Target, the regulatory protein zeste from Diabrotica virgifera virgifera (possibly a single domain of it): MSKSVLNGTKIIILKEIRDKKAILFGSFSDKLTKKDKIECWKTVHQKSTSLGLVPPNKDWTYSRDVFWQNLKKTTMKKVDNRRKTGSGGGTDSKFTEMDN

Starting binder, an antibody Fv: VH: EVQLQQSGTVLARPGASVKMSCKASGYDFIEHNIHWVKQRPGQGLEWIGTIDPFYGTTSYNQKFKGKAKLTAVTSASTAYMEVSSLTNEDSAVYYCTRISYSYDSLTTYWGQGTSVTVSS VL: DVLMTQTPLSLPVSLGDQASISCRSSQSLLDVLGDNDLEWYLQKPGQSPKLLIYKASSRASGVPDRFSGSGSGTDFTLKISRVEAEDLGVYYCFQDLYSYTFGGGTKLEIK

Predicted starting complex, target first:
């Protein structure tokens, strides 16, 4: 997979995480349980494997604890760079920085 | 502390089936997959299959499809493996194991093993 | 199917020696994130396997620094800088990129 195509698929998964942030990162409550968070991370994990971003034999905790942490770190670098140029779709990258 | 406690030694006849258990404690059972591993006396380790207890879904080493059946009962925090149509080749120690990442580190927990002896 | 070949099958050593164990895979274990999906386990007599190394070179928690892993792609090595009595047993490499495969094992034993 080329670097350009890989970066494009990373944006897809960043949008998925952004769309699910209330569940993935929200506080536990009567309306948000551990099971809800696990199910949501498993969904992100399955999409990540289908896009070729995560090896298919890894479990969902790899996506939360290894892949996402690396992706978050890389996204922080992209947000810093884009402050100089502006980006029309950049809210995907910025939501991870601002929401954390 | 995370523990995987396996059921006891089994002496069985050829042609029978055995169902062994792996009871998990110290973590929420649905959070992690359980793998099953075979080891014949004096031989190496062989992966049998994996169960995801959240969905009850399984994957198998092709060699063990039809031989082993993996199930889980989430209310009991217990995974099971049934080995059918026993032959002498099924005499082994069978392990359950949890292999998963936590905060960029791989962590593993292994049951103590269940010894199965098939004798004519 | 990925074949995992370990050499040697048996490795007699004296205490304090350096030991070196090889593992070769039939396919590259380098994943899309740049990690080698290769682990090393030690099984001591009468015990369950215990993780030593993951990602080819990262030591698991509590593993002494005399254990080191190296290699990439298809060729991997586990080294023990000074063998101690507690290191005796059978060493297995393990890949989890293409399903799950253990190597055949290397028995580390005293001369």
């Amino acid at each position: 997979m080329s670097k350009s195509v890989l970066n494009g698929t990373k944006i897809i998964i960043l949008k998925e995480i952004r769309d699910k942030k209330a569940i993935l990162f929200g506080s536990f409550s009567d309306k948000l349980t551990k099971k809800d968070k696990i199910e949501c991370w498993k969904t992100v994990h399955q999409k990540s494997t289908s896009l070729g971003l995560v090896p298919p034999n890894k479990d969902w905790t790899y996506s939360r604890d290894v892949f996402w942490q690396n992706l978050k770190k890389t996204t922080m670098k992209k947000v810093d760079n884009r402050r100089k140029t502006g980006s029309g779709g950049g809210t995907d990258s910025k939501f991870t920085e601002m929401d954390n | 502390e995370v523990q995987l406690q396996q059921s006891g030694t089994v002496l069985a006849r050829p042609g029978a089936s055995v169902k062994m258990s792996c009871k998990a404690s110290g973590y929420d059972f649905i959070e992690h997959n359980i793998h099953w591993v075979k080891q014949r006396p004096g031989q190496g380790l062989e992966w049998i299959g994996t169960i995801d207890p959240f969905y009850g879904t399984t994957s198998y080493n092709q060699k063990f499809k039809g031989k082993a059946k993996l199930t889980a009962v989430t209310s009991a925090s217990t995974a099971y493996m049934e080995v059918s149509s026993l032959t002498n080749e099924d005499s082994a120690v069978y392990y359950c194991t949890r292999i998963s990442y936590s905060y960029d580190s791989l962590t593993t927990y292994w049951g103590q093993g269940t010894s199965v002896t098939v004798s004519s | 199917d990925v074949l995992m070949t370990q050499t040697p099958l048996s490795l007699p050593v004296s205490l304090g020696d350096q030991a070196s164990i090889s593992c070769r895979s039939s396919q590259s274990l380098l994943d899309v994130l740049g990690d080698n999906d290769l682990e090393w386990y030690l099984q001591k007599p009468g015990q369950s396997p215990k993780l030593l190394i993951y990602k080819a070179s990262s030591r698991a928690s509590g593993v002494p620094d005399r254990f080191s892993g190296s290699g990439s792609g298809t060729d991997f090595t586990l080294k023990i800088s000074r063998v101690e009595a507690e290191d005796l047993g059978v060493y297995y490499c393990f890949q989890d990129l293409y399903s799950y495969t253990f190597g055949g094992g290397t028995k580390l034993e005293i001369k």

The site combines a lysine-rich helical face of the target (Lys34, Lys35, Ile38, Glu39, Lys42), a loop from Gly52 to Asp59, and the helical stretch that follows from Trp60 to Lys73. Binder residues are marked heavy or light and numbered sequentially along each chain; all other residues are the target's.

Every structure here is modeled and every verdict on binding is a prediction drawn from that model, with nothing measured. Each variant is made from the template, the best design so far, and compared with it.

## Light position 99

Q: What does the substitution light S99I do in CDR-L3?

A: The variant ranks lower, and the template stays. Light Ser99 only grazes Asn57, and with isoleucine the model cannot place the binder reliably. So faint a contact does not explain the loss, though a branched, nonpolar side chain may fit this loop poorly.

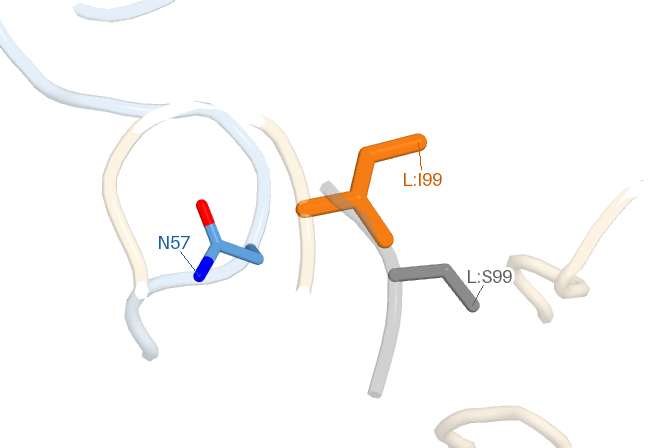
Light S99I beside target Asn57, with the old side chain in gray, the new one in orange and the target in blue. Here and below, any dashes link polar atoms that lie close in one sampled model; the discussion ignores those that don't recur across predictions.

## Heavy position 106

Q: How does heavy L106Y, in CDR-H3, fare?

A: It is more likely to bind, by the model, and becomes the template. Leucine has no consistent contact with the target, while tyrosine reaches far enough to brush Lys58, Tyr62 and Val66.

Nearby, heavy His32 gains contact with Thr61, heavy Tyr101 trades Val66 for Asp59, and light Leu33 meets Leu53, while light Leu97 leaves Pro55. The larger ring may help by settling its neighbors as much as by touching the target.

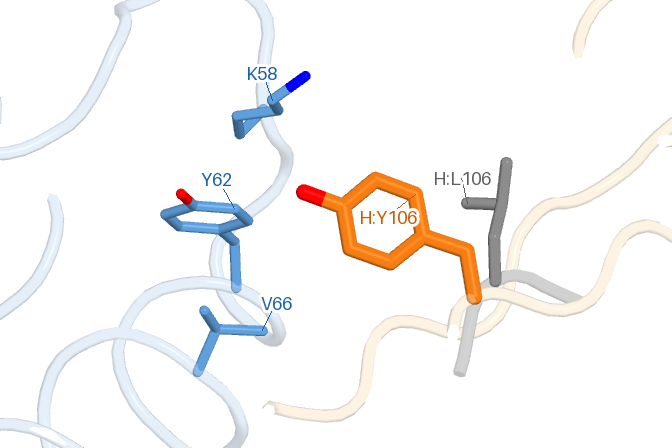
Heavy L106Y with target Lys58, Tyr62 and Val66.

## Heavy position 54

Q: What happens with heavy F54W in CDR-H2?

A: The predicted effect is strongly negative, so the template is unchanged. Heavy Phe54 lies against Ile38 and the side chains of Lys35, Glu39 and Lys42, whose carbon stems can offer a ring a nonpolar surface. Tryptophan yields no dependable model of the complex. It is also aromatic, but its double ring may be too large for the spot.

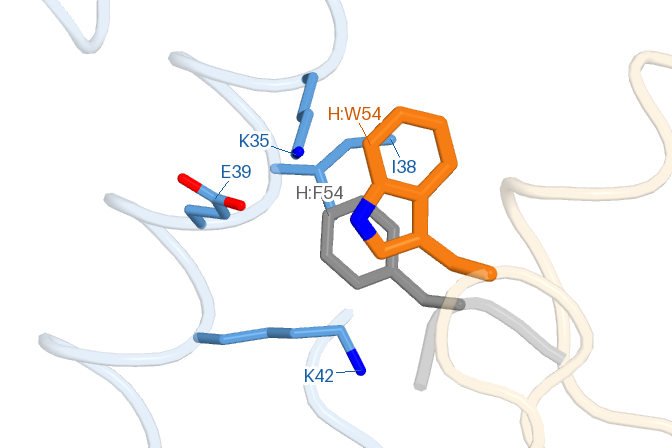
Heavy F54W with target Lys35, Ile38, Glu39 and Lys42.

## Heavy position 54 and light position 96

Q: What about heavy F54E together with light D96H, in CDR-L3?

A: The pair ranks far lower and is dropped. In the template, heavy Phe54 covers the helical patch around Ile38, while light Asp96 has a salt bridge to Lys58 and a backbone hydrogen bond with Asn57.

The variant has no reliable placement. Glutamate gives up the ring despite offering a charge to nearby lysines, and histidine removes a charge partner for Lys58. Either change, or both, could be responsible.

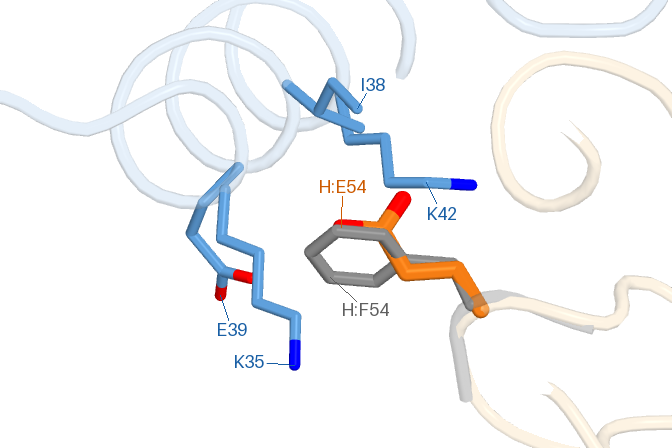
Heavy F54E, laid onto the template's pose, with target Lys35, Ile38, Glu39 and Lys42.

## Heavy position 52

Q: How does the model judge heavy D52N in CDR-H2?

A: It is predicted to be very harmful, and aspartate stays. Heavy Asp52 forms a salt bridge with Lys42, and with asparagine the docking becomes uncertain. Asparagine has nearly the same shape but is neutral, which suggests that the negative charge is what matters here.

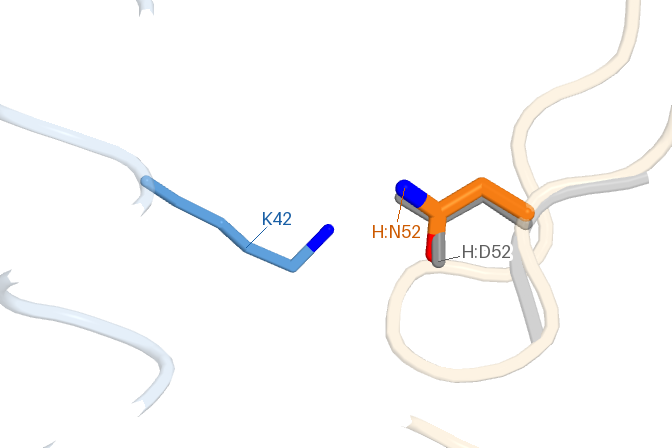
Heavy D52N, laid onto the template's pose, with target Lys42.

## Heavy position 31

Q: What follows from heavy E31I in CDR-H1?

A: The variant is much less likely to bind, by the model, and is set aside. Heavy Glu31 makes a salt bridge with Lys34 and a backbone hydrogen bond to Trp60. With isoleucine, no trustworthy arrangement emerges. A nonpolar side chain cannot pair with the lysine, a plausible cause of the loss.

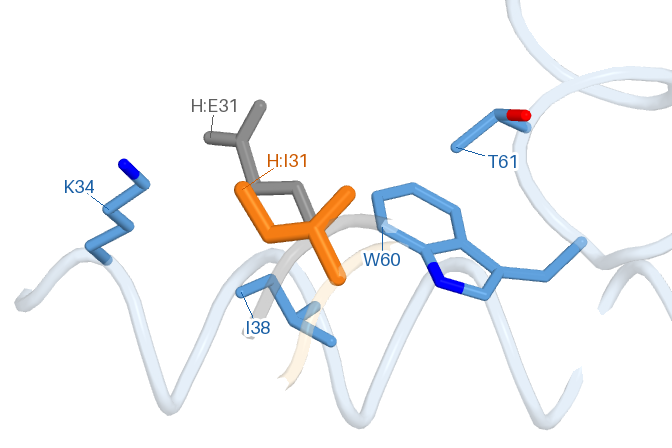
Heavy E31I with target Lys34, Ile38, Trp60 and Thr61.

## Heavy position 102

Q: Where does heavy S102G, in CDR-H3, rank?

A: It ranks lower, so serine remains. Both residues merely skim Asp65 and Val66. Heavy Asn33, heavy Tyr103 and light Leu97 pick up Asp59, Asn70 and Pro55 respectively, while light Leu33 loses Leu53. These shifts do not account for the drop, though glycine may make the loop too flexible.

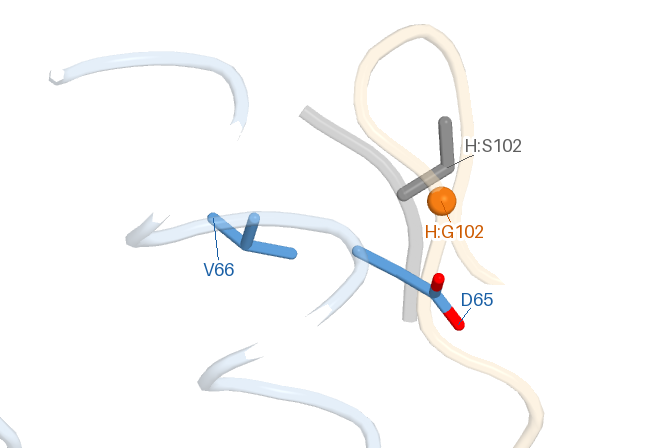
Heavy S102G with target Asp65 and Val66.

## Light position 37

Q: What is the effect of light D37H in CDR-L1?

A: The predicted effect is positive, and this variant becomes the template. Light Asp37 has a salt bridge to Lys58. Histidine replaces it with a hydrogen bond and rests its ring against both Lys58 and Pro55. Light Asp96 still supplies a negative charge, so a polar ring may be more useful here than another acid.

Heavy Asn33 also gains Asp59, and heavy Tyr101 and light Leu97 recover Val66 and Pro55. In exchange, light Asp31 leaves Pro55, light Leu33 leaves Leu53, and light Asp96 loses its hydrogen bond with Asn57.

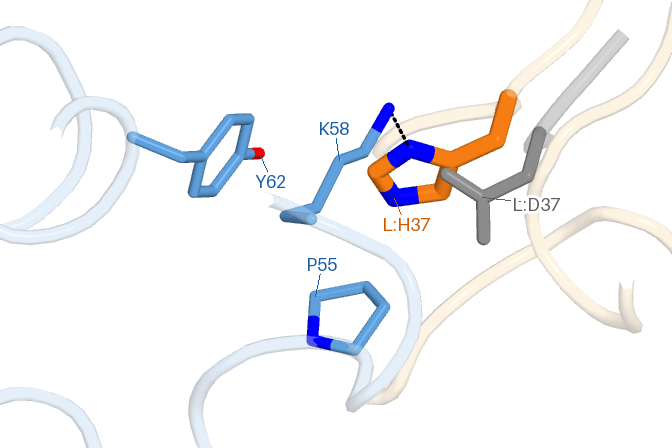
Light D37H with target Pro55, Lys58 and Tyr62.

## Heavy position 32 and light position 97

Q: How do heavy H32Y, in CDR-H1, and light L97Y, in CDR-L3, do together?

A: The pair is predicted to be helpful, and both are carried forward. Heavy Tyr32 sits firmly against Thr61, which histidine touches only lightly. Light Tyr97 extends leucine's contact with Pro55 to Pro56, and aromatic rings often stack well on prolines.

Heavy Glu31 also gains a salt bridge with Arg64 and close contact with Ile38 and Trp60. Since the substitutions arrive together, neither can take the credit alone.

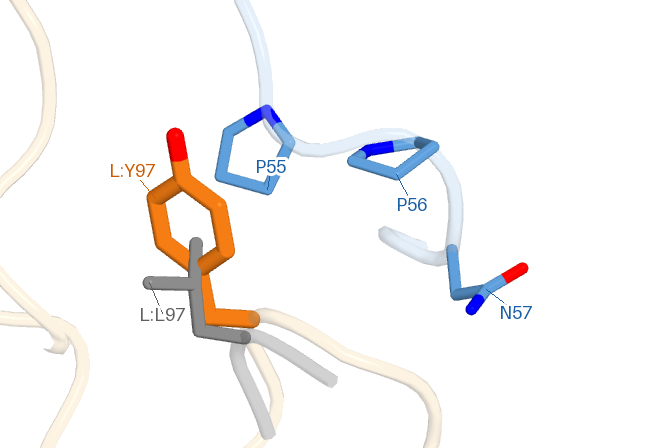
Light L97Y with target Pro55, Pro56 and Asn57.

## Heavy position 101

Q: What comes of heavy Y101N in CDR-H3?

A: This variant is less likely to bind, by the model, and tyrosine is kept. Heavy Tyr101 spans Asp59, Thr61, Tyr62 and Val66, whereas asparagine retains only Val66. The smaller side chain probably leaves too much of this surface uncovered.

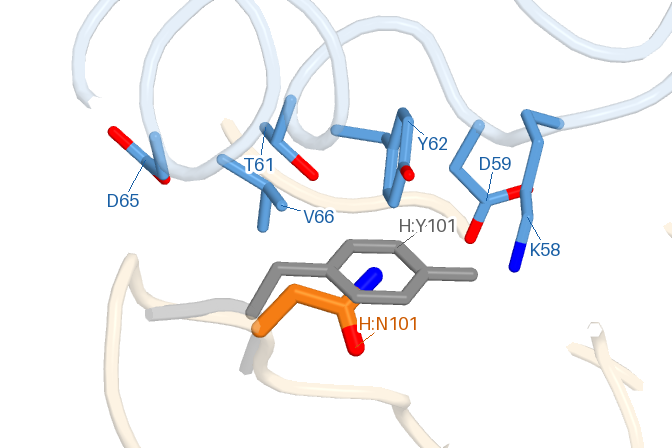
Heavy Y101N with target Lys58, Asp59, Thr61, Tyr62, Asp65 and Val66.

## Heavy position 32 and light position 100

Q: What happens when heavy Y32D is combined with light Y100F, in CDR-L3?

A: The predicted effect is sharply negative, and neither is retained. Heavy Asp32 gives up the contact with Thr61 and puts a negative charge near Asp59. Light Phe100 still lies against Asn57 but lacks the hydroxyl for tyrosine's hydrogen bond to that residue's backbone.

Heavy His35 also loses its hydrogen bond to Asp59, and heavy Glu31 leaves Ile38. Repulsion and lost hydrogen bonds are both plausible causes, and this variant cannot separate them.

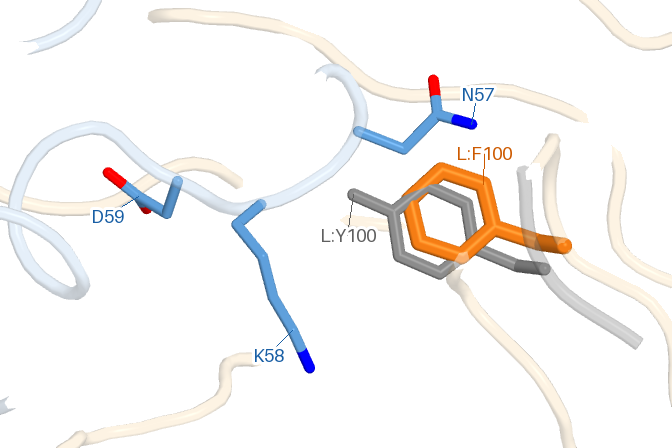
Light Y100F with target Asn57, Lys58 and Asp59.

## Heavy positions 30 and 54

Q: How does the model rate heavy I30G, in CDR-H1, with heavy F54P?

A: The variant ranks much lower, leaving the template in place. Heavy Ile30 and heavy Phe54 share Lys35 and Ile38, with the ring also reaching Glu39 and Lys42. After the change, the model finds no convincing fit. Glycine and proline remove much of this nonpolar cover and may reshape their loops, but their separate effects are unknown.

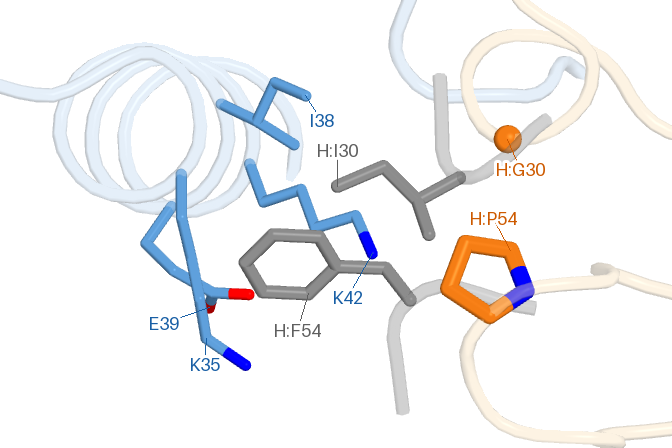
Heavy F54P and heavy I30G with target Lys35, Ile38, Glu39 and Lys42.

## Light position 97

Q: What does light Y97I do?

A: It is predicted to be harmless but no improvement, so the template keeps tyrosine. Isoleucine holds Pro55 and lets go of Pro56, while light Val32 loses Leu53. Nonpolar contact with Pro55 appears to be enough, without a ring.

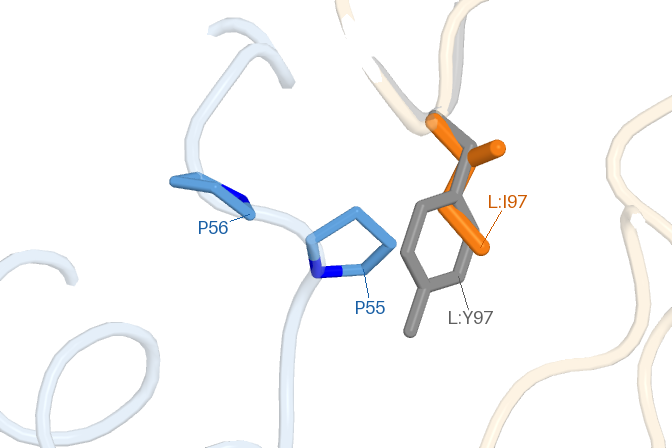
Light Y97I with target Pro55 and Pro56.

## Heavy position 99

Q: How does heavy I99H, in CDR-H3, compare?

A: It ranks about level with the template and is not adopted. Isoleucine and histidine each make only glancing contact with Asp59, although heavy Tyr106 settles against Val66 in the variant. This position probably engages the target too little for the swap to matter.

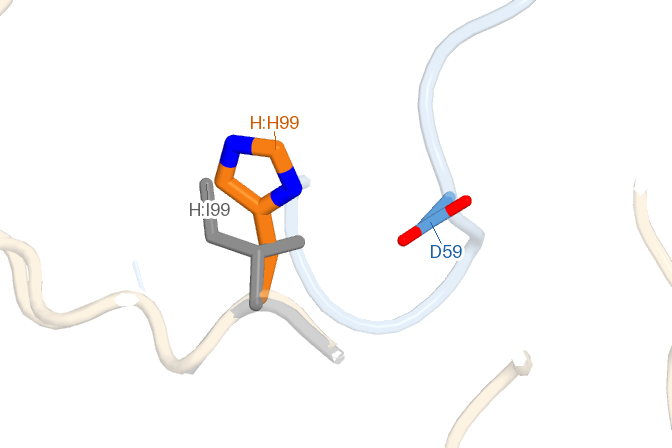
Heavy I99H with target Asp59.

## Heavy positions 102 and 106

Q: What results from heavy S102G together with heavy Y106W?

A: The predicted effect is about neutral, and the template stands. Glycine loses serine's faint contact with Asp65 and Val66, while tryptophan presses against Tyr62 and Val66, which tyrosine only brushes. Since S102G alone ranks lower on an earlier template, the larger ring may be offsetting a cost, but Y106W is not tested alone.

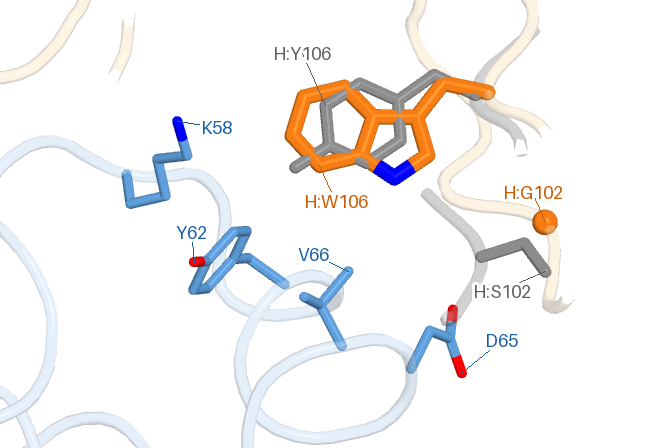
Heavy Y106W and heavy S102G with target Lys58, Tyr62, Asp65 and Val66.

## The resulting design

The best design carries heavy H32Y, heavy L106Y, light D37H and light L97Y. It ranks far higher than the start, and the model is confident in its interface.

Its sequence: VH: EVQLQQSGTVLARPGASVKMSCKASGYDFIEYNIHWVKQRPGQGLEWIGTIDPFYGTTSYNQKFKGKAKLTAVTSASTAYMEVSSLTNEDSAVYYCTRISYSYDSYTTYWGQGTSVTVSS VL: DVLMTQTPLSLPVSLGDQASISCRSSQSLLDVLGDNHLEWYLQKPGQSPKLLIYKASSRASGVPDRFSGSGSGTDFTLKISRVEAEDLGVYYCFQDYYSYTFGGGTKLEIK

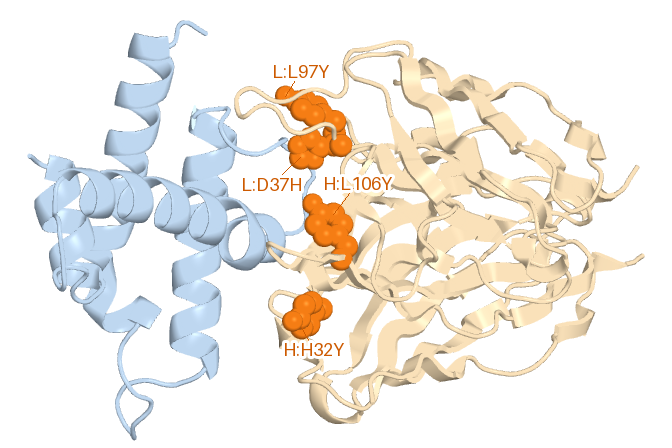
The whole final complex, with the target in pale blue, the binder in pale orange and the side chains that differ from the start as orange spheres.

## What the target wants

On the lysine-rich helix, the predictions favor acids beside nonpolar cover. Heavy Asp52 pairs with Lys42, and heavy Glu31 with Lys34 and the nearby Arg64. Heavy Phe54 and heavy Ile30 cover Ile38, and every variant that replaces that phenylalanine ranks far lower.

Around Thr61, Tyr62 and Val66, the model prefers aromatic side chains: tyrosine at heavy 101 and 106, and probably at heavy 32. Along the target's loop it favors histidine at light 37 and accepts tyrosine or isoleucine at light 97. Light Asp96 and light Tyr100 supply polar contacts to Lys58 and Asn57 and seem worth keeping, though each is changed only as part of a pair.

The predictions argue against removing the charge at heavy 31 or 52, enlarging heavy 54, shrinking heavy 101, and introducing isoleucine at light 99 or glycine alone at heavy 102. An acid at heavy 32, close to Asp59, also looks unfavorable.